Designing a minibinder against a bacterial site-specific integrase

The target is a bacterial site-specific integrase, or possibly a single domain of one.

Target sequence: MKSLIISTVEAYLESLHERGYKNNTVMQYRIDLMKAAEFLKKYRQVKEIMPHQIERFLQSDALLLGRRGERLAPRTVQRTLRVLRQYLIWLQDNKWRRVEYLLDVLERAGTSGFGDE

The starting binder is a helical miniprotein of 71 residues: SKEEVEELIEELGDSWDKFEDFYEALVDLLKEIGSEKADELIEKAKEIQMQVADVFGKMFDILYDLLEALQ

In silico complex, binder last:
Amino acid sequence: MKSLIISTVEAYLESLHERGYKNNTVMQYRIDLMKAAEFLKKYRQVKEIMPHQIERFLQSDALLLGRRGERLAPRTVQRTLRVLRQYLIWLQDNKWRRVEYLLDVLERAGTSGFGDE
Amino acid sequence: SKEEVEELIEELGDSWDKFEDFYEALVDLLKEIGSEKADELIEKAKEIQMQVADVFGKMFDILYDLLEALQ
């Protein structure tokens, strides 16, 4: 079955509403997740997301810079990555695709990124 | 043509689906065996799966770059 990235993003966000997440929280998750979805070309199929695309996103202006080109705070970047991780886990839990090798990329970035060690 | 490139993208996606099915079947078999050797082979298979996914991703990049160039 053909499923676009944007369709699965919308399904994930709707699942958060069904689980009782507050409207403001889902709206914030949508903002974070759409950074990744736009970067990954949201009208492509979800099965086409591959590790090297995640690696490129992790270094991208889409993740690291704000609307005016300013460096985002580390906690803002980490929130976006946490939401992306939750979406990827949801994809596998709902049998859209396997994501372990995508999650491995995110885990390496978390351990290799600059932060309080 | 654009149509030919789009058909190749679909074929590449179908090929990836088949490879993922093979990988899942292999891991399921190794888990059923359940030995220390089988666990080692699962880890090797995971590493190889990640490498293959990277190759498929690069091939998708080529096809989408070509599609964009034809516009």

The site is mostly helical. The target's M50, P51 and Y101 offer a nonpolar patch, bordered by the polar and charged R44, K47, E48, H52, R56 and R98. The binder meets it with W16, D17 and E20 on its first helix and a stripe from K46 to Y64 on its second. All structures and effects here come from computation, and none has been confirmed by experiment. Each variant is built on the best design so far, the parent, and compared with it.

We begin with F60L, which in the modelled complex binds about as favorably as the parent. The binder's F60 lies against the target's E48 and M50, and leucine reaches only E48. The contact with the methionine seems dispensable here, but nothing is gained, so phenylalanine stays.

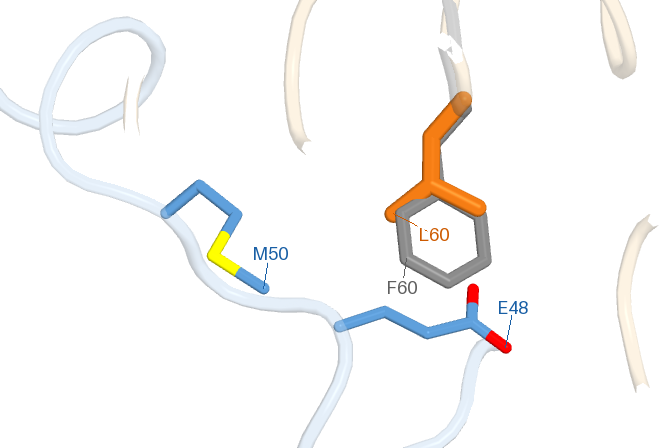
F60L beside the target's E48 and M50, with the old side chain in gray, the new one in orange and target residues in blue. Only one of the repeated predictions is pictured each time, with dashes for its possible hydrogen bonds; a bond that most other predictions lack is treated as absent in the text.

W16Y is computed to be unfavorable. The tryptophan on the first helix rests on the target's M50 and Y101, and with tyrosine the binder can no longer be placed reliably. The broad indole probably covers this patch in a way a single ring cannot.

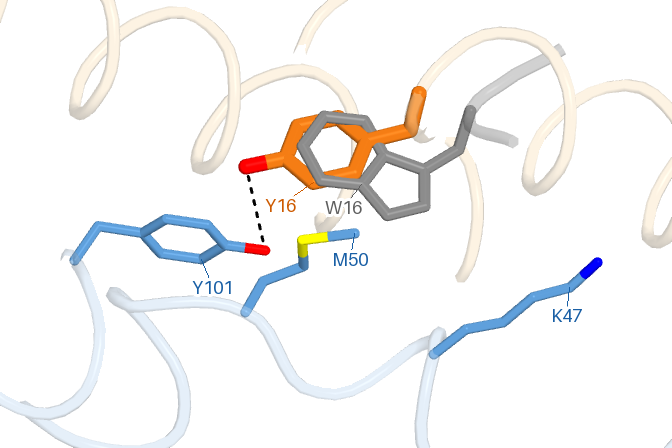
W16Y with the target's K47, M50 and Y101.

With F60M, the binder is predicted to be far looser than the parent. The ring that lay on the target's E48 and M50 becomes a flexible chain, and the docking turns uncertain. Since leucine is tolerated, losing aromaticity cannot be the whole reason, and the contacts do not explain the difference.

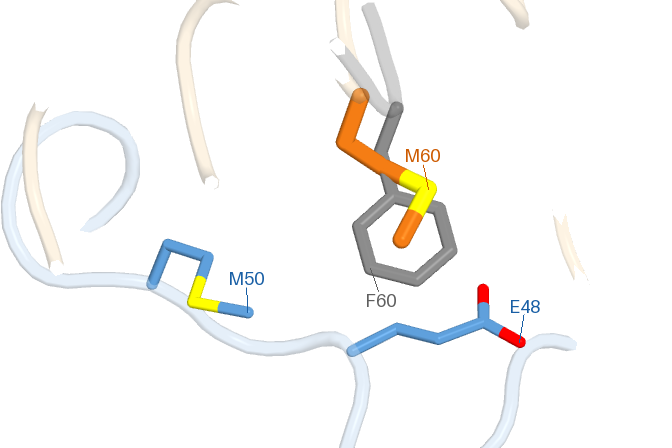
F60M with the target's E48 and M50.

Predicted affinity for E24Y+M50A+F60E falls sharply. In the parent, E24 grazes the target's R98, the binder's M50 sits on P51 and Y101, and F60 covers the target's E48 and M50. The variant has no dependable placement. Trimming the methionine and putting an acid near E48 could both hurt, but the swaps cannot be separated.

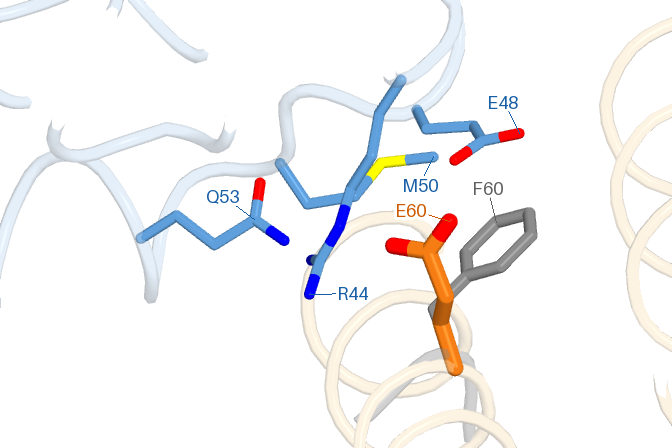
F60E near the target's R44, E48, M50 and Q53, with the variant laid onto the parent's pose.

The D54I variant binds far more favorably in the model. Aspartate at this second-helix position only brushes the target's P51 and H52, whereas isoleucine packs against P51. A proline ring offers a carboxylate nothing to pair with, so a hydrophobic neighbor is likely the better match. This becomes the parent.

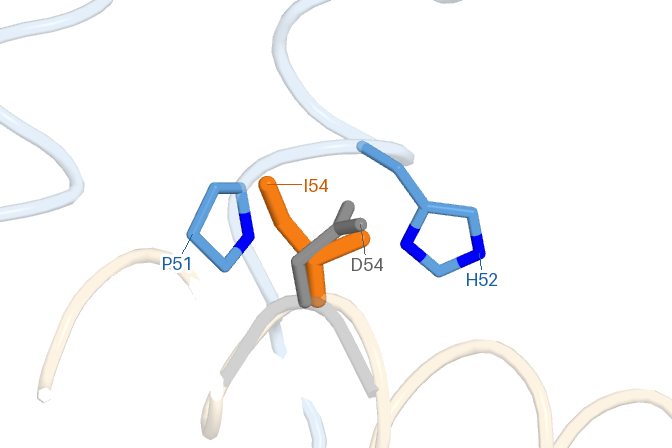
D54I with the target's P51 and H52.

A53V comes out strongly unfavorable in the prediction. The binder's alanine nestles against the target's P51 and Y101, and with valine the binding mode is no longer well defined. I read this as a close fit with no room for a branched side chain.

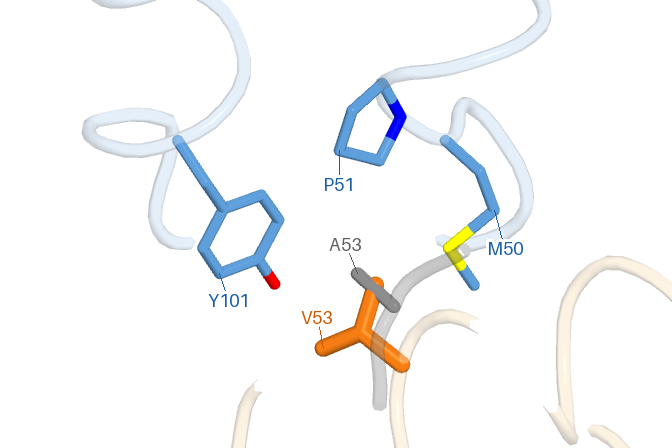
A53V with the target's M50, P51 and Y101.

D61K is expected to make a much looser binder. The aspartate hydrogen-bonds to the target's H52 and forms a salt bridge with R56, while lysine finds no lasting partner. Reversing the charge removes those interactions and presumably adds repulsion from the arginine.

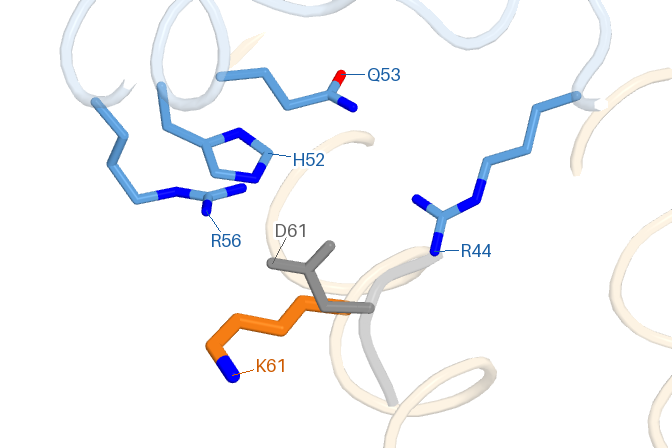
D61K with the target's R44, H52, Q53 and R56.

For D21Y, predicted affinity stays about the same. Neither aspartate nor tyrosine at this first-helix position keeps in touch with the target, so the added ring apparently has nothing to work on. The swap is not kept.

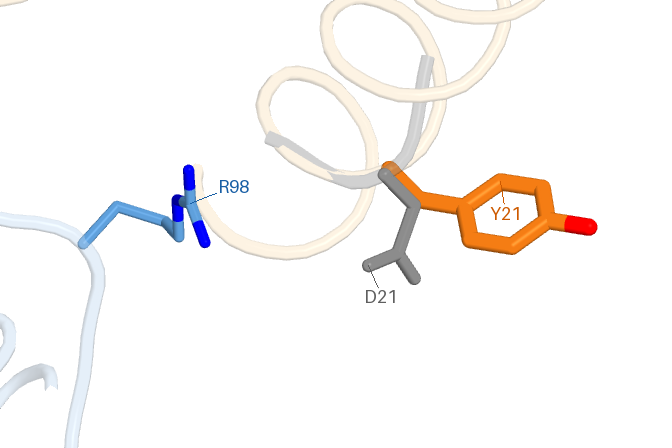
D21Y with the target's R98.

Q49V binds less favorably than the parent in the model. Valine still lies against the target's Y101, as glutamine does, but the binder's A53 loses its contact with that ring, and a new salt bridge from the binder's D14 to K47 does not compensate. A short, branched residue may seat the helix less well.

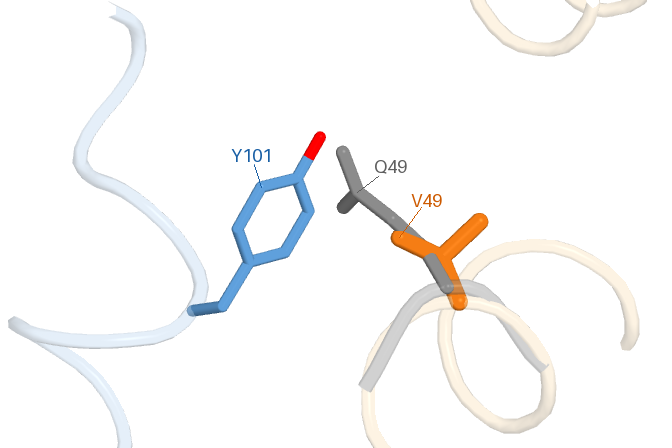
Q49V with the target's Y101.

The computed effect of D17L+I54V+Y64L is strongly unfavorable. Leucine at 17 gives up the salt bridge to the target's K47, and valine at 54 hardly reaches P51. Leucine at 64 trades the tyrosine's packing and hydrogen bond with E48 for contact with K41, while staying on R44. The binder's E6, I9 and E10 pick up contacts, but the combined losses seem to outweigh them.

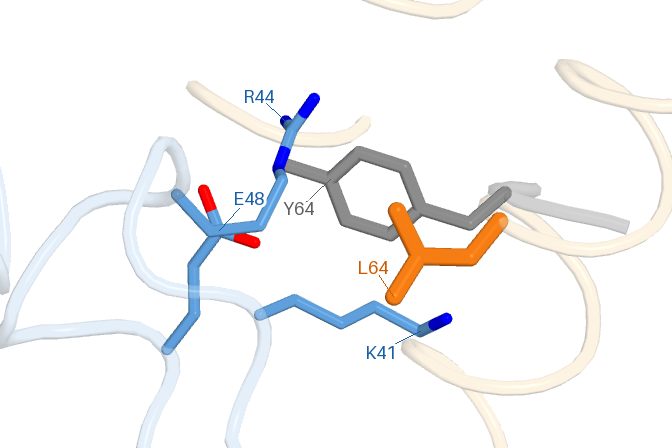
Y64L with the target's K41, R44 and E48.

I54T+D61N+Y64R is also predicted to be far looser. Threonine at 54 leans on the target's H52 instead of P51, and asparagine at 61 abandons H52 and R56 for a hydrogen bond to R44. Arginine at 64 does pair with E48, but brings its positive charge close to R44. Any of these could contribute, and the parent stands.

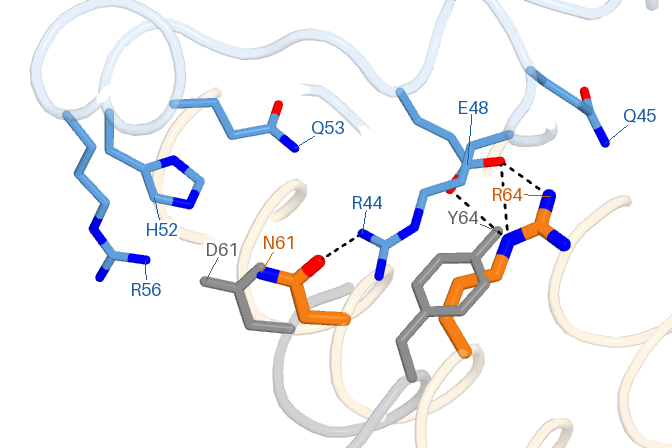
Y64R and D61N with the target's R44, Q45, E48, H52, Q53 and R56.

With Q49E, predicted affinity goes up. Glutamate keeps the shape of glutamine and its packing on the target's Y101, and the binder's D61 now also packs against H52. A negative charge may suit the neighborhood of R98, though this model shows no salt bridge from E49. The variant becomes the parent.

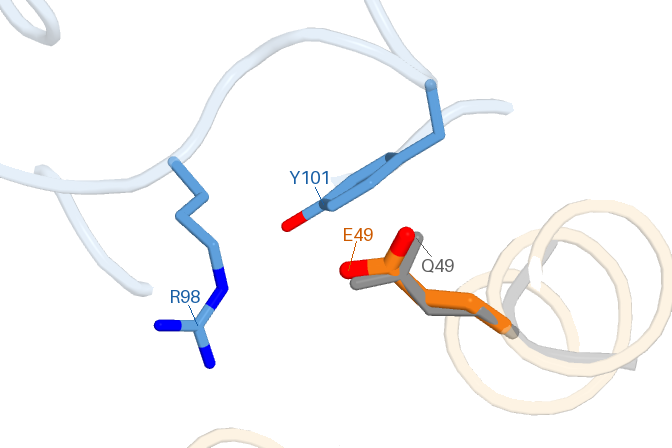
Q49E with the target's R98 and Y101.

In the modelled complex, E20Y+M50L+Y64N binds far less favorably, and the binder shifts on the target. Position 20 exchanges its salt bridge with R98 for packing on Y101. The binder's M50, which in this parent spans P51, Y101 and V105, becomes a leucine that only skims H52. Asparagine at 64 keeps the hydrogen bond to E48 but not the packing there. The binder's E10 and D17 also lose their salt bridges to K2 and K47, and with so much moving, no one swap can be blamed.

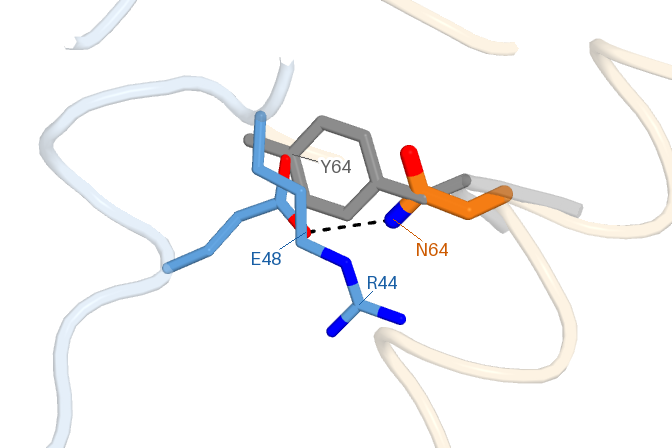
Y64N with the target's R44 and E48, the old binder laid onto the new pose.

E20D+D21N+M50L is computed to be unfavorable. Aspartate at 20 preserves the salt bridge to the target's R98, and position 21 remains out of contact. Leucine at 50 holds P51 and Y101 but no longer reaches V105. That lost reach is a plausible cause, although the swap is not tested alone.

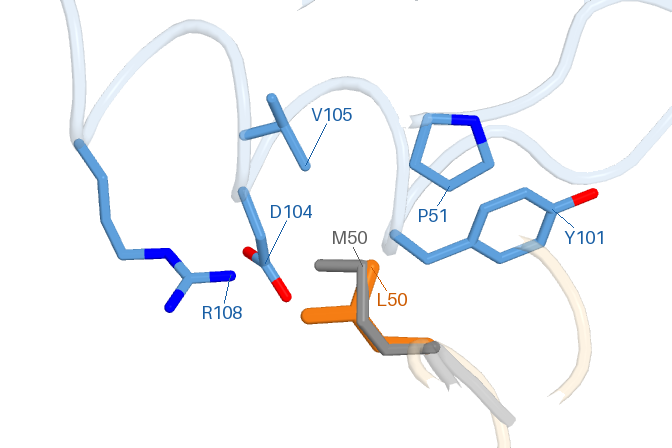
The binder's M50L with the target's P51, Y101, D104, V105 and R108.

E49R is expected to be looser than the parent. Arginine still packs on the target's Y101 and even gains a salt bridge with E100, while the binder's D17 stops packing on K47. A positive charge near R98 may cost more than the new pair returns, so glutamate stays.

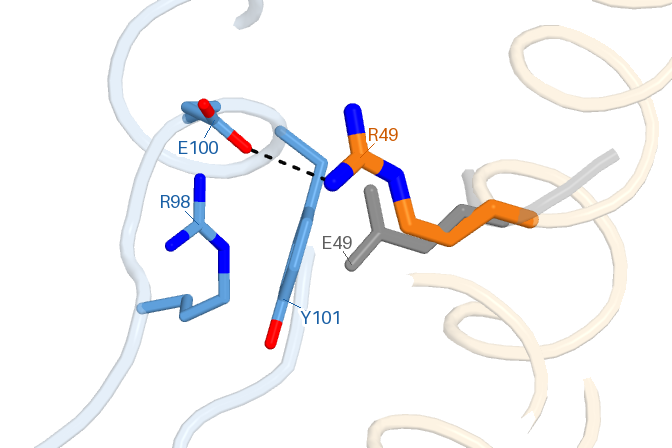
E49R with the target's R98, E100 and Y101.

Predicted affinity for E24K+K46Y+A53V drops steeply. In the parent, E24 lies against the target's R98, K46 grazes E100, and A53 fits against P51 and Y101. The variant cannot be docked with confidence. A53V does this on its own in an earlier parent, so we learn little about the other two swaps.

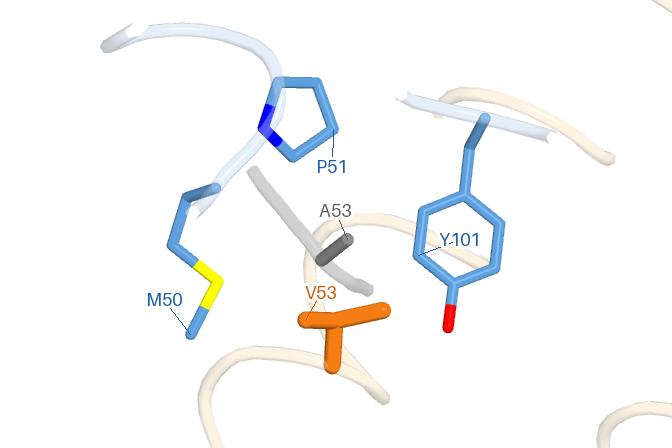
A53V with the target's M50, P51 and Y101.

The Y64P variant binds far less favorably in the model. Tyrosine packs along the target's R44 and E48 and hydrogen-bonds to E48, whereas proline makes no stable contact and probably distorts the second helix as well. The binder's D61 picks up R44 and Q53, which does not make good the loss.

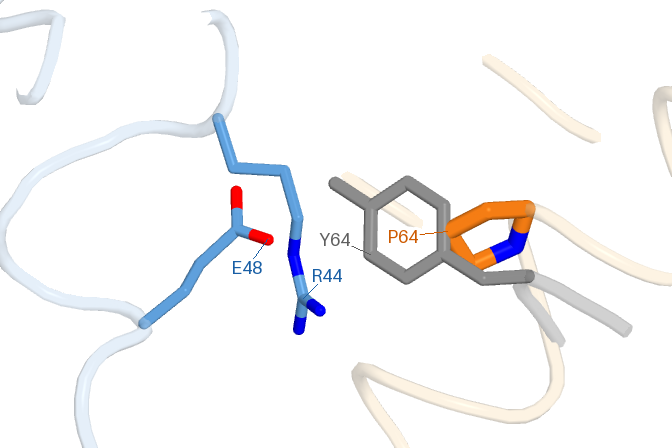
Y64P with the target's R44 and E48.

E20N+L29A+F60Y is predicted to be favorable. Asparagine at 20 gives up the salt bridge to the target's R98, position 29 is out of contact before and after, and tyrosine at 60 covers the target's E48 and M50 as phenylalanine does. The visible gain is at the binder's W16, which now packs on K47 and hydrogen-bonds to its backbone. The interface may have settled a little differently, but no single swap can take the credit. All three are kept.

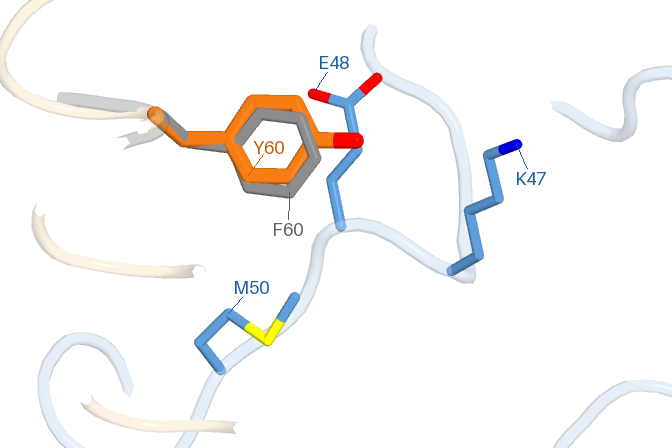
F60Y with the target's K47, E48 and M50.

That variant is the best of the run. It carries E20N+L29A+Q49E+D54I+F60Y, its interface is confidently modelled, and it is predicted to bind far better than the starting design.

Final sequence: SKEEVEELIEELGDSWDKFNDFYEALVDALKEIGSEKADELIEKAKEIEMQVAIVFGKMYDILYDLLEALQ

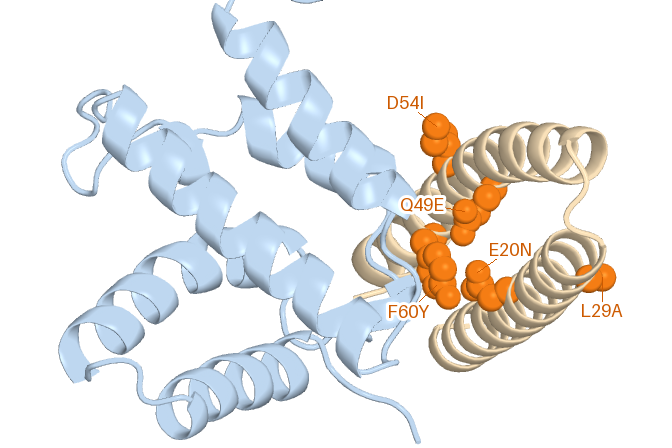
The final complex, with the target in pale blue, the binder in pale orange and the side chains that differ from the start as orange spheres.

The predictions favor a closely fitted hydrophobic center over the target's M50, P51 and Y101. On the binder, that means a large tryptophan at 16, a small alanine at 53 and an isoleucine at 54 to cover the proline. Methionine at 50 looks worth keeping, though it is only ever changed alongside other residues. Position 60 accepts phenylalanine or leucine, and tyrosine in the final combination.

Around that center, the models favor acids facing the target's basic residues: the binder's D61 toward R56 and H52, D17 toward K47, and E49, which packs on Y101 and pairs with R98 in the final complex. Tyrosine at 64 supplies both packing and a hydrogen bond at the target's E48. The binder's positions 21 and 29 make no steady contact, and the salt bridge from 20 appears expendable. The things to avoid, as far as these predictions go, are a positive charge at 49 or 61, valine at 49 or 53, a smaller ring at 16, methionine at 60 and proline at 64.